# Changing a nanobody against ribosomal protein L13

The target is bacterial L13, a protein of the large (50S) ribosomal subunit.

Target sequence: MTEKRTHIVDAGGKRLGRVASQVAYVLLGKDRTDFSKNTVSNVSVVVENVNDLNISEKKRATKIYDRYSGFHGGRKEESLGELIAKKGVSEALKKAVYNMLPANRLRKNRMKNLIIK

Starting nanobody: QVQLQESGGGLVQPGGSLRLSCAASGDVRSIDIMGWYRQSPGKQRELVATINSGGLTTHVYSVKGRFTISRENAKNAWYLQMNSLKPEDTGVYYCHAYFRSGGDSWGQGTQVTVSS

Folding the sequences together gives this model.
Amino acid sequence: MTEKRTHIVDAGGKRLGRVASQVAYVLLGKDRTDFSKNTVSNVSVVVENVNDLNISEKKRATKIYDRYSGFHGGRKEESLGELIAKKGVSEALKKAVYNMLPANRLRKNRMKNLIIK
Amino acid sequence: QVQLQESGGGLVQPGGSLRLSCAASGDVRSIDIMGWYRQSPGKQRELVATINSGGLTTHVYSVKGRFTISRENAKNAWYLQMNSLKPEDTGVYYCHAYFRSGGDSWGQGTQVTVSS
Repeated sequence: MTEKRTHIVDAGGKRLGRVASQVAYVLLGKDRTDFSKNTVSNVSVVVENVNDLNISEKKRATKIYDRYSGFHGGRKEESLGELIAKKGVSEALKKAVYNMLPANRLRKNRMKNLIIK
Repeated sequence: QVQLQESGGGLVQPGGSLRLSCAASGDVRSIDIMGWYRQSPGKQRELVATINSGGLTTHVYSVKGRFTISRENAKNAWYLQMNSLKPEDTGVYYCHAYFRSGGDSWGQGTQVTVSS
């Protein structure tokens, strides 16, 4: 088994969406030219200084996430600020990256390669 | 639409430094992410560092602290400053542009050889 290639992202002072899109780029396996859309790449992304992300008070109030509590019609809304207060900035980054990855059977496994410090 | 030209490669002793340059021409505003890749003998081409339009950088762990990617907007140029070079850094280094449209473009490559 080949060792995972590890990429380091310094999130300090950077905007949440910019960090998330770059993380998604690497998680999709674009760190190698032989990447495959049909497999989870042997790659790891370590995001550092996530608590220093630049997230404006306006974005905390206006960015809305849907939460699924079960059956259709059980959708709930949660602001970015509410998510951060409840589960922390790391979870906000995880959600942002998740939403930028293709919605297929591989997405959950690609997320396992994201490490937030 | 975008043409990329690398320069700055060469032969250097272990511990030495090189600065690679990538000059872009054409519709450079279409570029979302610039990257440097390298291909060592007998291996796949692999990502070394990226920089996006907002200045966010990534580096592969093996070059962290030794290599720095940067950009000079006035010249449509991107750089890879390579310090403390090791023999395992030997390879062909490629500049790569990823477009907002989802396409990409590659440079021709520049050889970096680190040997005593």

The site on L13 spans a helix bearing Arg18, Val19, Gln22, Tyr25 and Val26, a strand from Arg5 to Asp10, and loop residues including Lys14 and Lys30 to Asp34. Numbering is sequential along each chain, not an antibody scheme. All structures and binding effects here are computed predictions, not laboratory measurements.

Each step alters the working design, the best nanobody so far, and is compared with it.

## Step 1: N52T and G55W

Q: In the binder's CDR2, Asn52 grazes the target's Arg18 and Gln22, and Gly55 grazes its Lys14. What do threonine and tryptophan do there?

A: Computed binding goes down, and both are dropped. The variant has no reliable placement, so contacts cannot show which change is responsible.

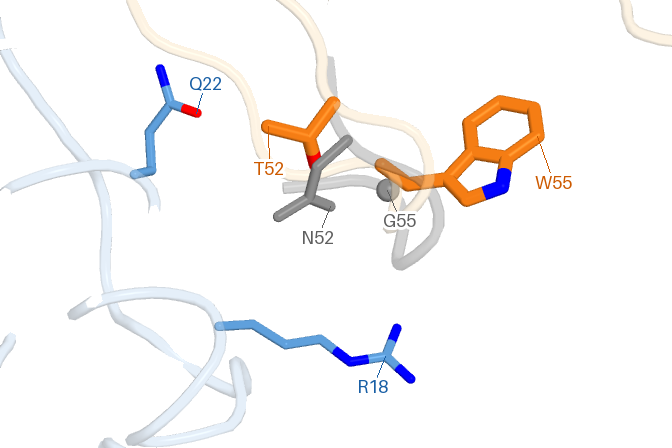
N52T and G55W near Arg18 and Gln22, with old side chains gray, new ones orange and target residues blue. These views use one predicted model apiece and draw its polar contacts as dashes; only those that persist from model to model count as bonds in the text.

## Step 2: T57N

Q: The binder's Thr57 lies loosely beside target Ile8, Val9 and Asp10. How does asparagine compare?

A: Computed binding holds steady, so threonine stays. Asparagine is just as peripheral, which probably explains the indifference.

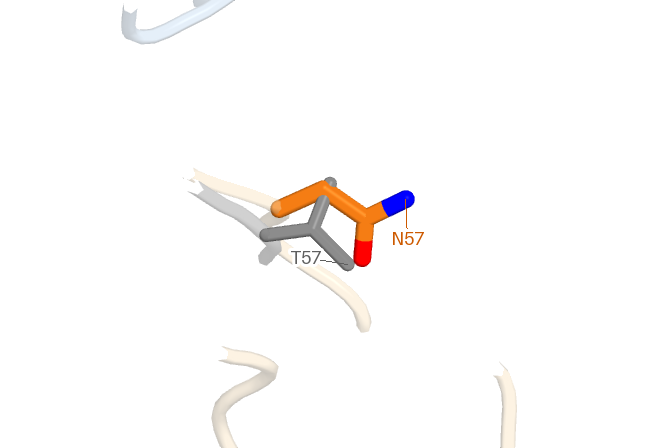
T57N, with no target residue close enough to draw.

## Step 3: I33V and L56D

Q: Binder Ile33, in CDR1, rests against target Tyr25, while binder Leu56 sits among Val9, Lys14, Val19 and Gln22. What follows from valine and aspartate?

A: The modelled interface deteriorates, and neither is kept. Val33 still meets Tyr25. Asp56 forms a salt bridge with Lys14 but leaves both target valines, and the binder shifts. An ion pair may be poor compensation for hydrophobic contact, though the changes are not separated.

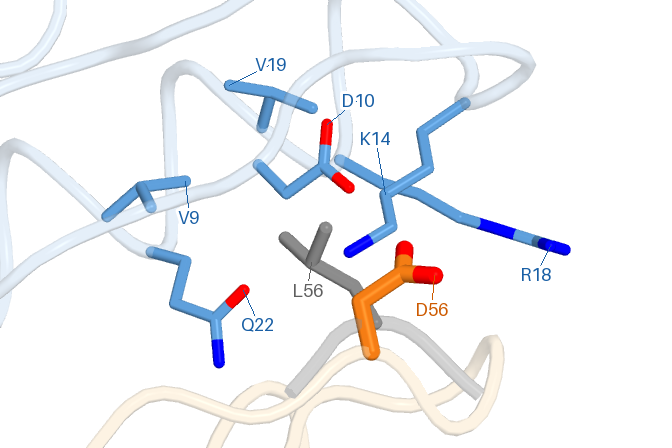
L56D among target Val9, Lys14, Val19 and Gln22.

## Step 4: I33N and G55L

Q: Binder Ile33 leans on target Tyr25, and Gly55 skims target Lys14. What if they become asparagine and leucine?

A: Computed binding goes down sharply, and the pair is discarded. No dependable arrangement emerges. A polar amide may suit the tyrosine ring poorly, but Leu55 could also be responsible.

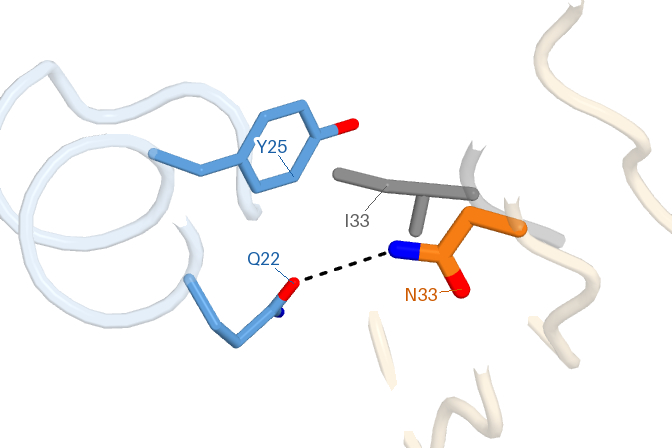
I33N beside target Gln22 and Tyr25.

## Step 5: T50Y

Q: The binder's Thr50 hydrogen-bonds to target Gln22. How does tyrosine, another hydroxyl bearer, fare?

A: The modelled interface deteriorates greatly, so Thr50 remains. The binder's position becomes uncertain; the ring is probably too large for this spot against the helix.

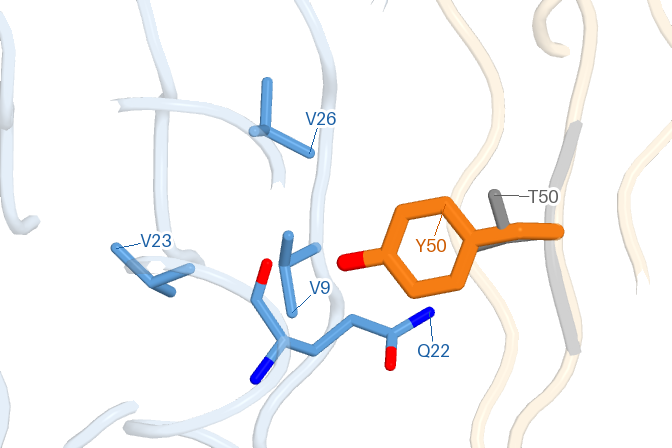
T50Y laid onto the earlier design's pose, near target Val9, Gln22, Val23 and Val26.

## Step 6: I33M and H96V

Q: Binder Ile33 presses on target Tyr25, which CDR3's His96 only brushes. What do methionine and valine bring?

A: Down goes computed binding, and neither is retained. Without a trustworthy structure, the cause stays open.

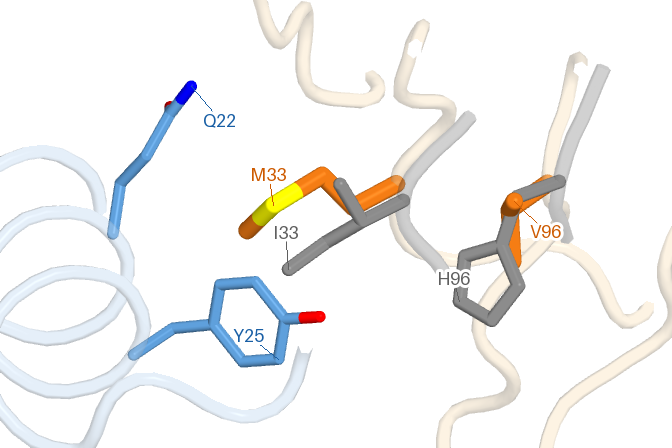
I33M and H96V near target Gln22 and Tyr25.

## Step 7: Y98L

Q: The binder's Tyr98, in CDR3, lies against target Tyr25. What happens with leucine?

A: Computed binding goes up, and Y98L enters the working design. Leu98 keeps the contact, and framework Tyr37 and Leu47 now also nestle against Tyr25, although their hydrogen bonds to the target's loop backbone lapse. The smaller side chain may let its neighbours settle around the ring.

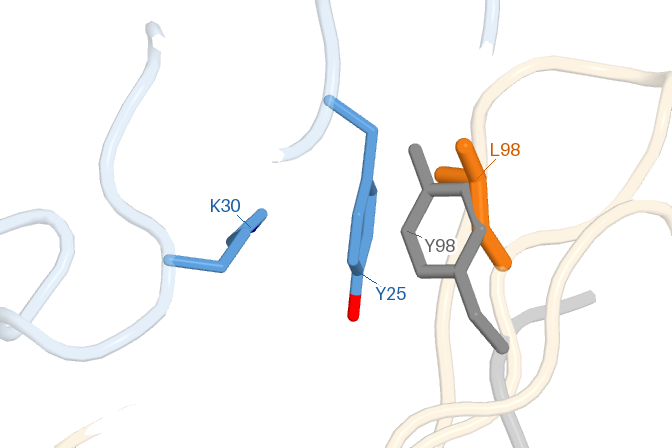
Y98L beside target Tyr25 and Lys30.

## Step 8: G54S and T58Q

Q: Binder Gly54 grazes target Arg18, and Thr58 contacts target Val9 and Gln22. What comes of serine and glutamine?

A: The modelled interface deteriorates severely, and both are set aside. No clear binding mode remains. Losing glycine's flexibility or putting a long polar group beside valine could each be costly.

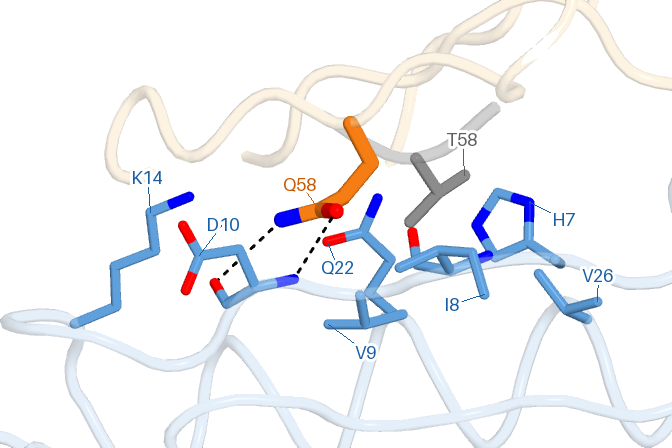
T58Q near target His7, Val9, Gln22 and Val26.

## Step 9: I33S and L56F

Q: Binder Ile33 now touches target Gln22 and Tyr25, while Leu56 lies among Val9, Lys14, Val19 and Gln22. How do serine and phenylalanine fare?

A: Computed binding goes far down, so neither stays. The placement is unreliable. Serine may offer too little surface, or phenylalanine too much bulk.

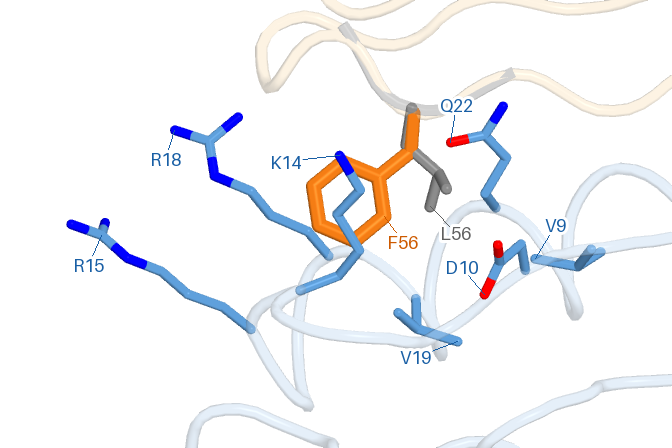
L56F laid onto the earlier design's pose, near target Val9, Lys14, Val19 and Gln22.

## Step 10: N52T

Q: The binder's Asn52 now rests on target Gln22 and hydrogen-bonds to it. What does threonine do alone?

A: The modelled interface deteriorates sharply, and Asn52 stays. Threonine touches Gln22 without the hydrogen bond, perhaps because its polar group has less reach. It may also have contributed to step 1's decline.

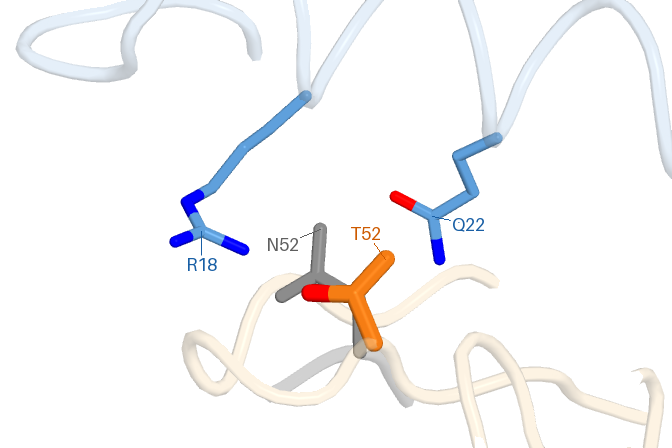
N52T beside target Arg18 and Gln22.

## Step 11: N52D and T57N

Q: Binder Asn52 bonds to target Gln22, and Thr57 skirts the target's strand. What results from aspartate and asparagine?

A: The modelled interface improves, and both are carried forward. Asp52 keeps asparagine's shape but forms a salt bridge with target Arg18, which binder Leu56 now also touches. Asn57 stays peripheral and made no difference in step 2, so aspartate is the likelier cause.

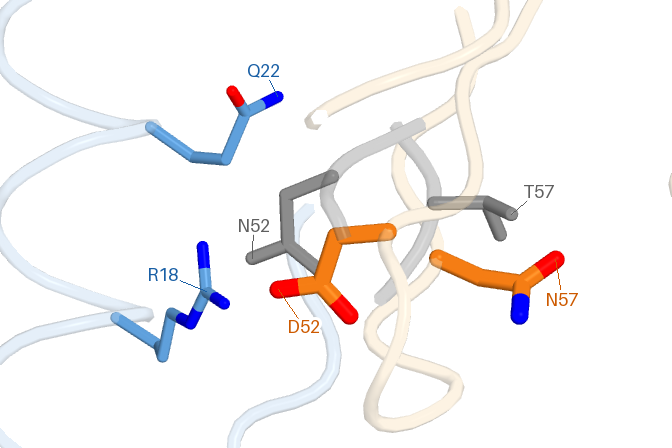
N52D and T57N, with target Arg18 and Gln22.

## Step 12: D52Y and G55A

Q: Binder Asp52 pairs with target Arg18, while Gly55 has no lasting contact. What about tyrosine and alanine?

A: Computed binding goes down steeply, and both are rejected. The complex is poorly defined. Replacing a compact acid with a bulky ring is a plausible cause, though alanine is not tested alone.

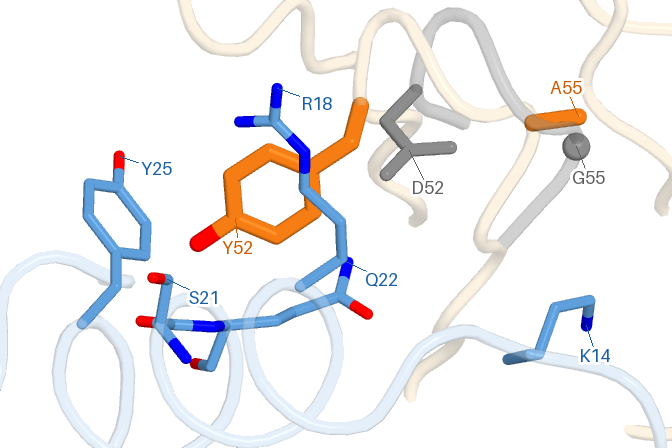
D52Y and G55A near target Lys14, Arg18 and Gln22.

## Step 13: M34I and T58L

Q: The binder's Met34 has no regular target contact, and Thr58 meets target Val9 and Gln22. What do isoleucine and leucine do?

A: Computed binding goes up, and both join the working design. Leu58 reaches target His7, Val9 and Val26, plausibly filling a hydrophobic patch between strand and helix. Binder Gly54 gains a backbone hydrogen bond to Lys14. Ile34 stays off the interface, but could contribute indirectly.

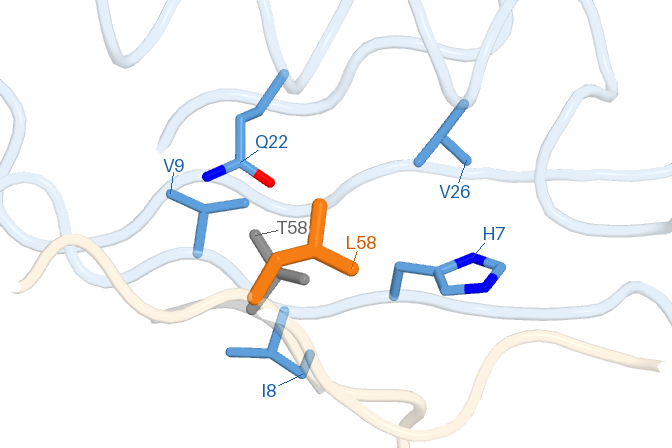
T58L among target His7, Val9, Gln22 and Val26.

## Step 14: D32E and D52Q

Q: Binder Asp32 and Asp52 both now form salt bridges with target Arg18. How do the longer glutamate and glutamine compare?

A: The modelled interface deteriorates greatly, so the aspartates remain. Glu32 makes no lasting contact, Gln52 bonds to target Gln22 instead, and binder Thr50 loses its own bond to Gln22. The longer side chains may disturb this polar network; their separate effects are unknown.

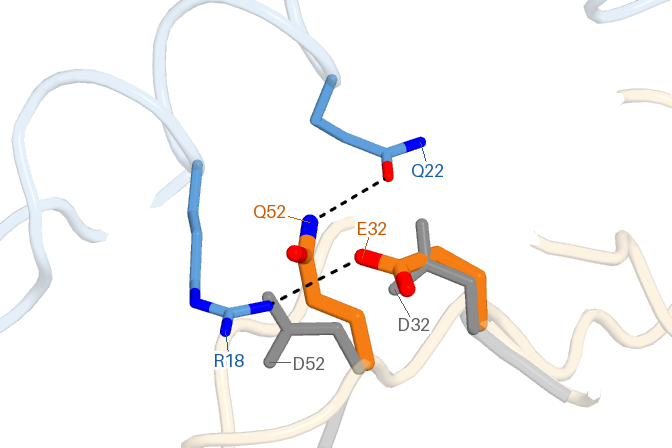
D52Q and D32E near target Arg18 and Gln22.

## Step 15: N57T

Q: Binder Asn57 skims target Ile8, Val9 and Asp10. What does restoring threonine do?

A: Computed binding is about level, and Asn57 stays. Threonine makes the same faint contacts, supporting Asp52 as the source of step 11's gain.

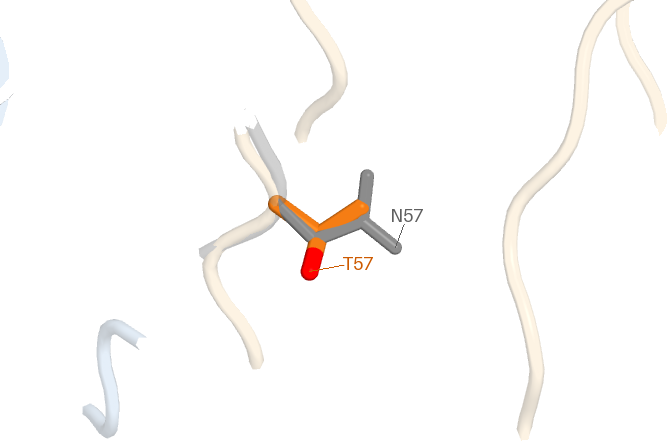
N57T, with no target residue near enough to show.

## Step 16: L58F

Q: The binder's Leu58 touches target His7, Val9 and Val26. What happens with phenylalanine?

A: Computed binding goes down, so leucine remains. The ring keeps both valines and reaches Gln22 and Val23 but leaves His7, while binder Tyr37 loses its hydrogen bond to target Tyr25. The extra bulk may displace neighbouring contacts.

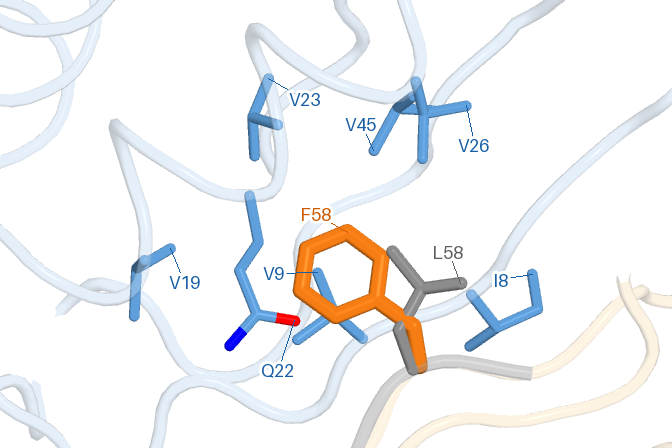
L58F near target Val9, Gln22, Val23 and Val26.

## Step 17: G55Y and H59I

Q: Binder Gly55 grazes target Lys14, while His59 rests on target Ile8 and shares a backbone hydrogen bond with it. What do tyrosine and isoleucine bring?

A: The modelled interface is about as good as before, and neither is adopted. Tyr55 stays marginal, so bulk can be tolerated there. Ile59 keeps the backbone bond, which needs no particular side chain.

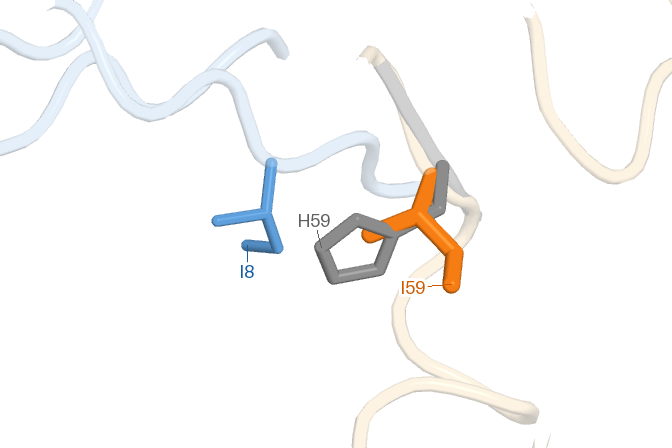
H59I beside target Ile8.

## Step 18: T50F and G55R

Q: Binder Thr50 hydrogen-bonds to target Gln22, and Gly55 brushes Lys14. What follows from phenylalanine and arginine?

A: Computed binding goes far down, and both are dropped. No credible placement appears. Step 5 makes the ring at position 50 a suspect, though arginine near the target's lysine may add repulsion.

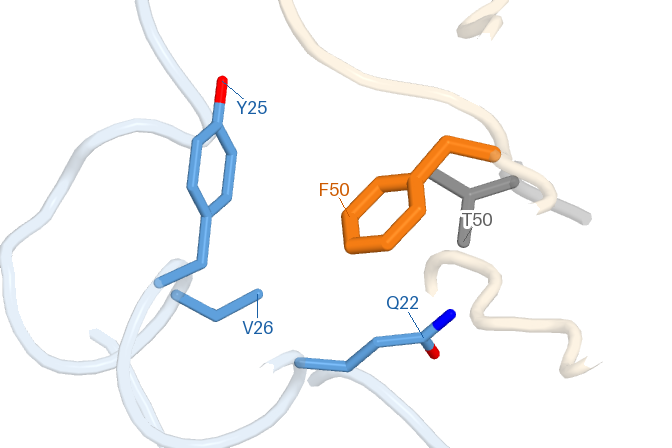
T50F near target Gln22, Tyr25 and Val26.

## Step 19: I33L and G55E

Q: Binder Ile33 now leans on target Gln22, and Gly55 skims Lys14. How do leucine and glutamate fare?

A: Computed binding is essentially unchanged, so the working design stands. Leu33 touches Gln22 and Tyr25, while Glu55 remains marginal. The salt bridges to target Arg18 vanish, perhaps offset by new hydrogen bonds from binder Ser53 to Arg18 and from Asp52 and Leu56's backbone to Gln22.

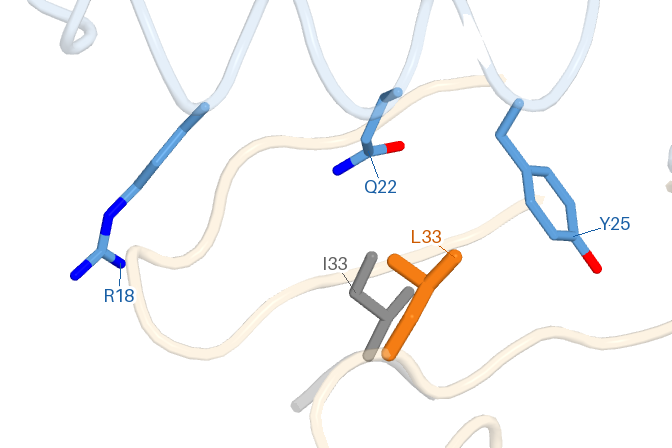
I33L near target Arg18, Gln22 and Tyr25.

## The final design

The best design, from step 13, carries M34I, N52D, T57N, T58L and Y98L. Its computed binding is far above the starting nanobody's, and its interface is predicted with confidence.

Final sequence: QVQLQESGGGLVQPGGSLRLSCAASGDVRSIDIIGWYRQSPGKQRELVATIDSGGLNLHVYSVKGRFTISRENAKNAWYLQMNSLKPEDTGVYYCHALFRSGGDSWGQGTQVTVSS

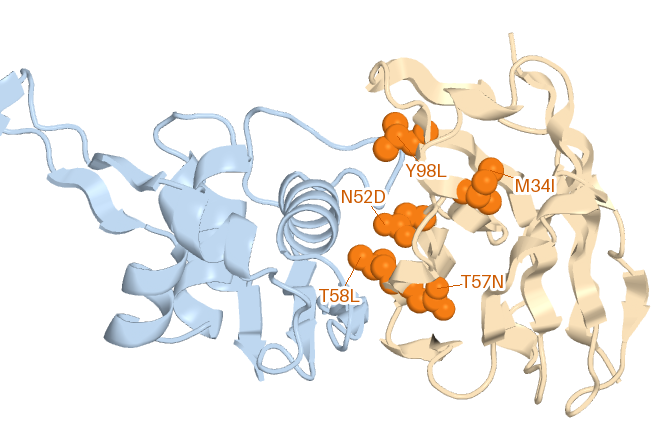
The final complex, with the target pale blue, the binder pale orange and changed side chains as orange spheres.

## What this target wants

The predictions favor moderately sized aliphatic side chains on the target's hydrophobic surfaces: binder Leu56 at Val19, Leu58 at Val9 and Val26, Leu98 at Tyr25, and isoleucine or leucine at position 33. Beside the helix they favor compact polar groups, with Thr50 at target Gln22 and Asp52 within reach of Arg18 or Gln22.

Beyond these, binder His59 and Tyr61 pair with the target's strand through their backbones, and framework residues 44 to 47 hold the loop from Asp31 to Asp34. Binder position 57 accepts threonine or asparagine, and position 55 offers no evident gain.

The predictions disfavor aromatic rings at binder positions 50 and 58, and threonine at 52. Less certainly, since these come only in pairs, they disfavor small polar residues at 33, aspartate or phenylalanine at 56, and longer side chains at 52.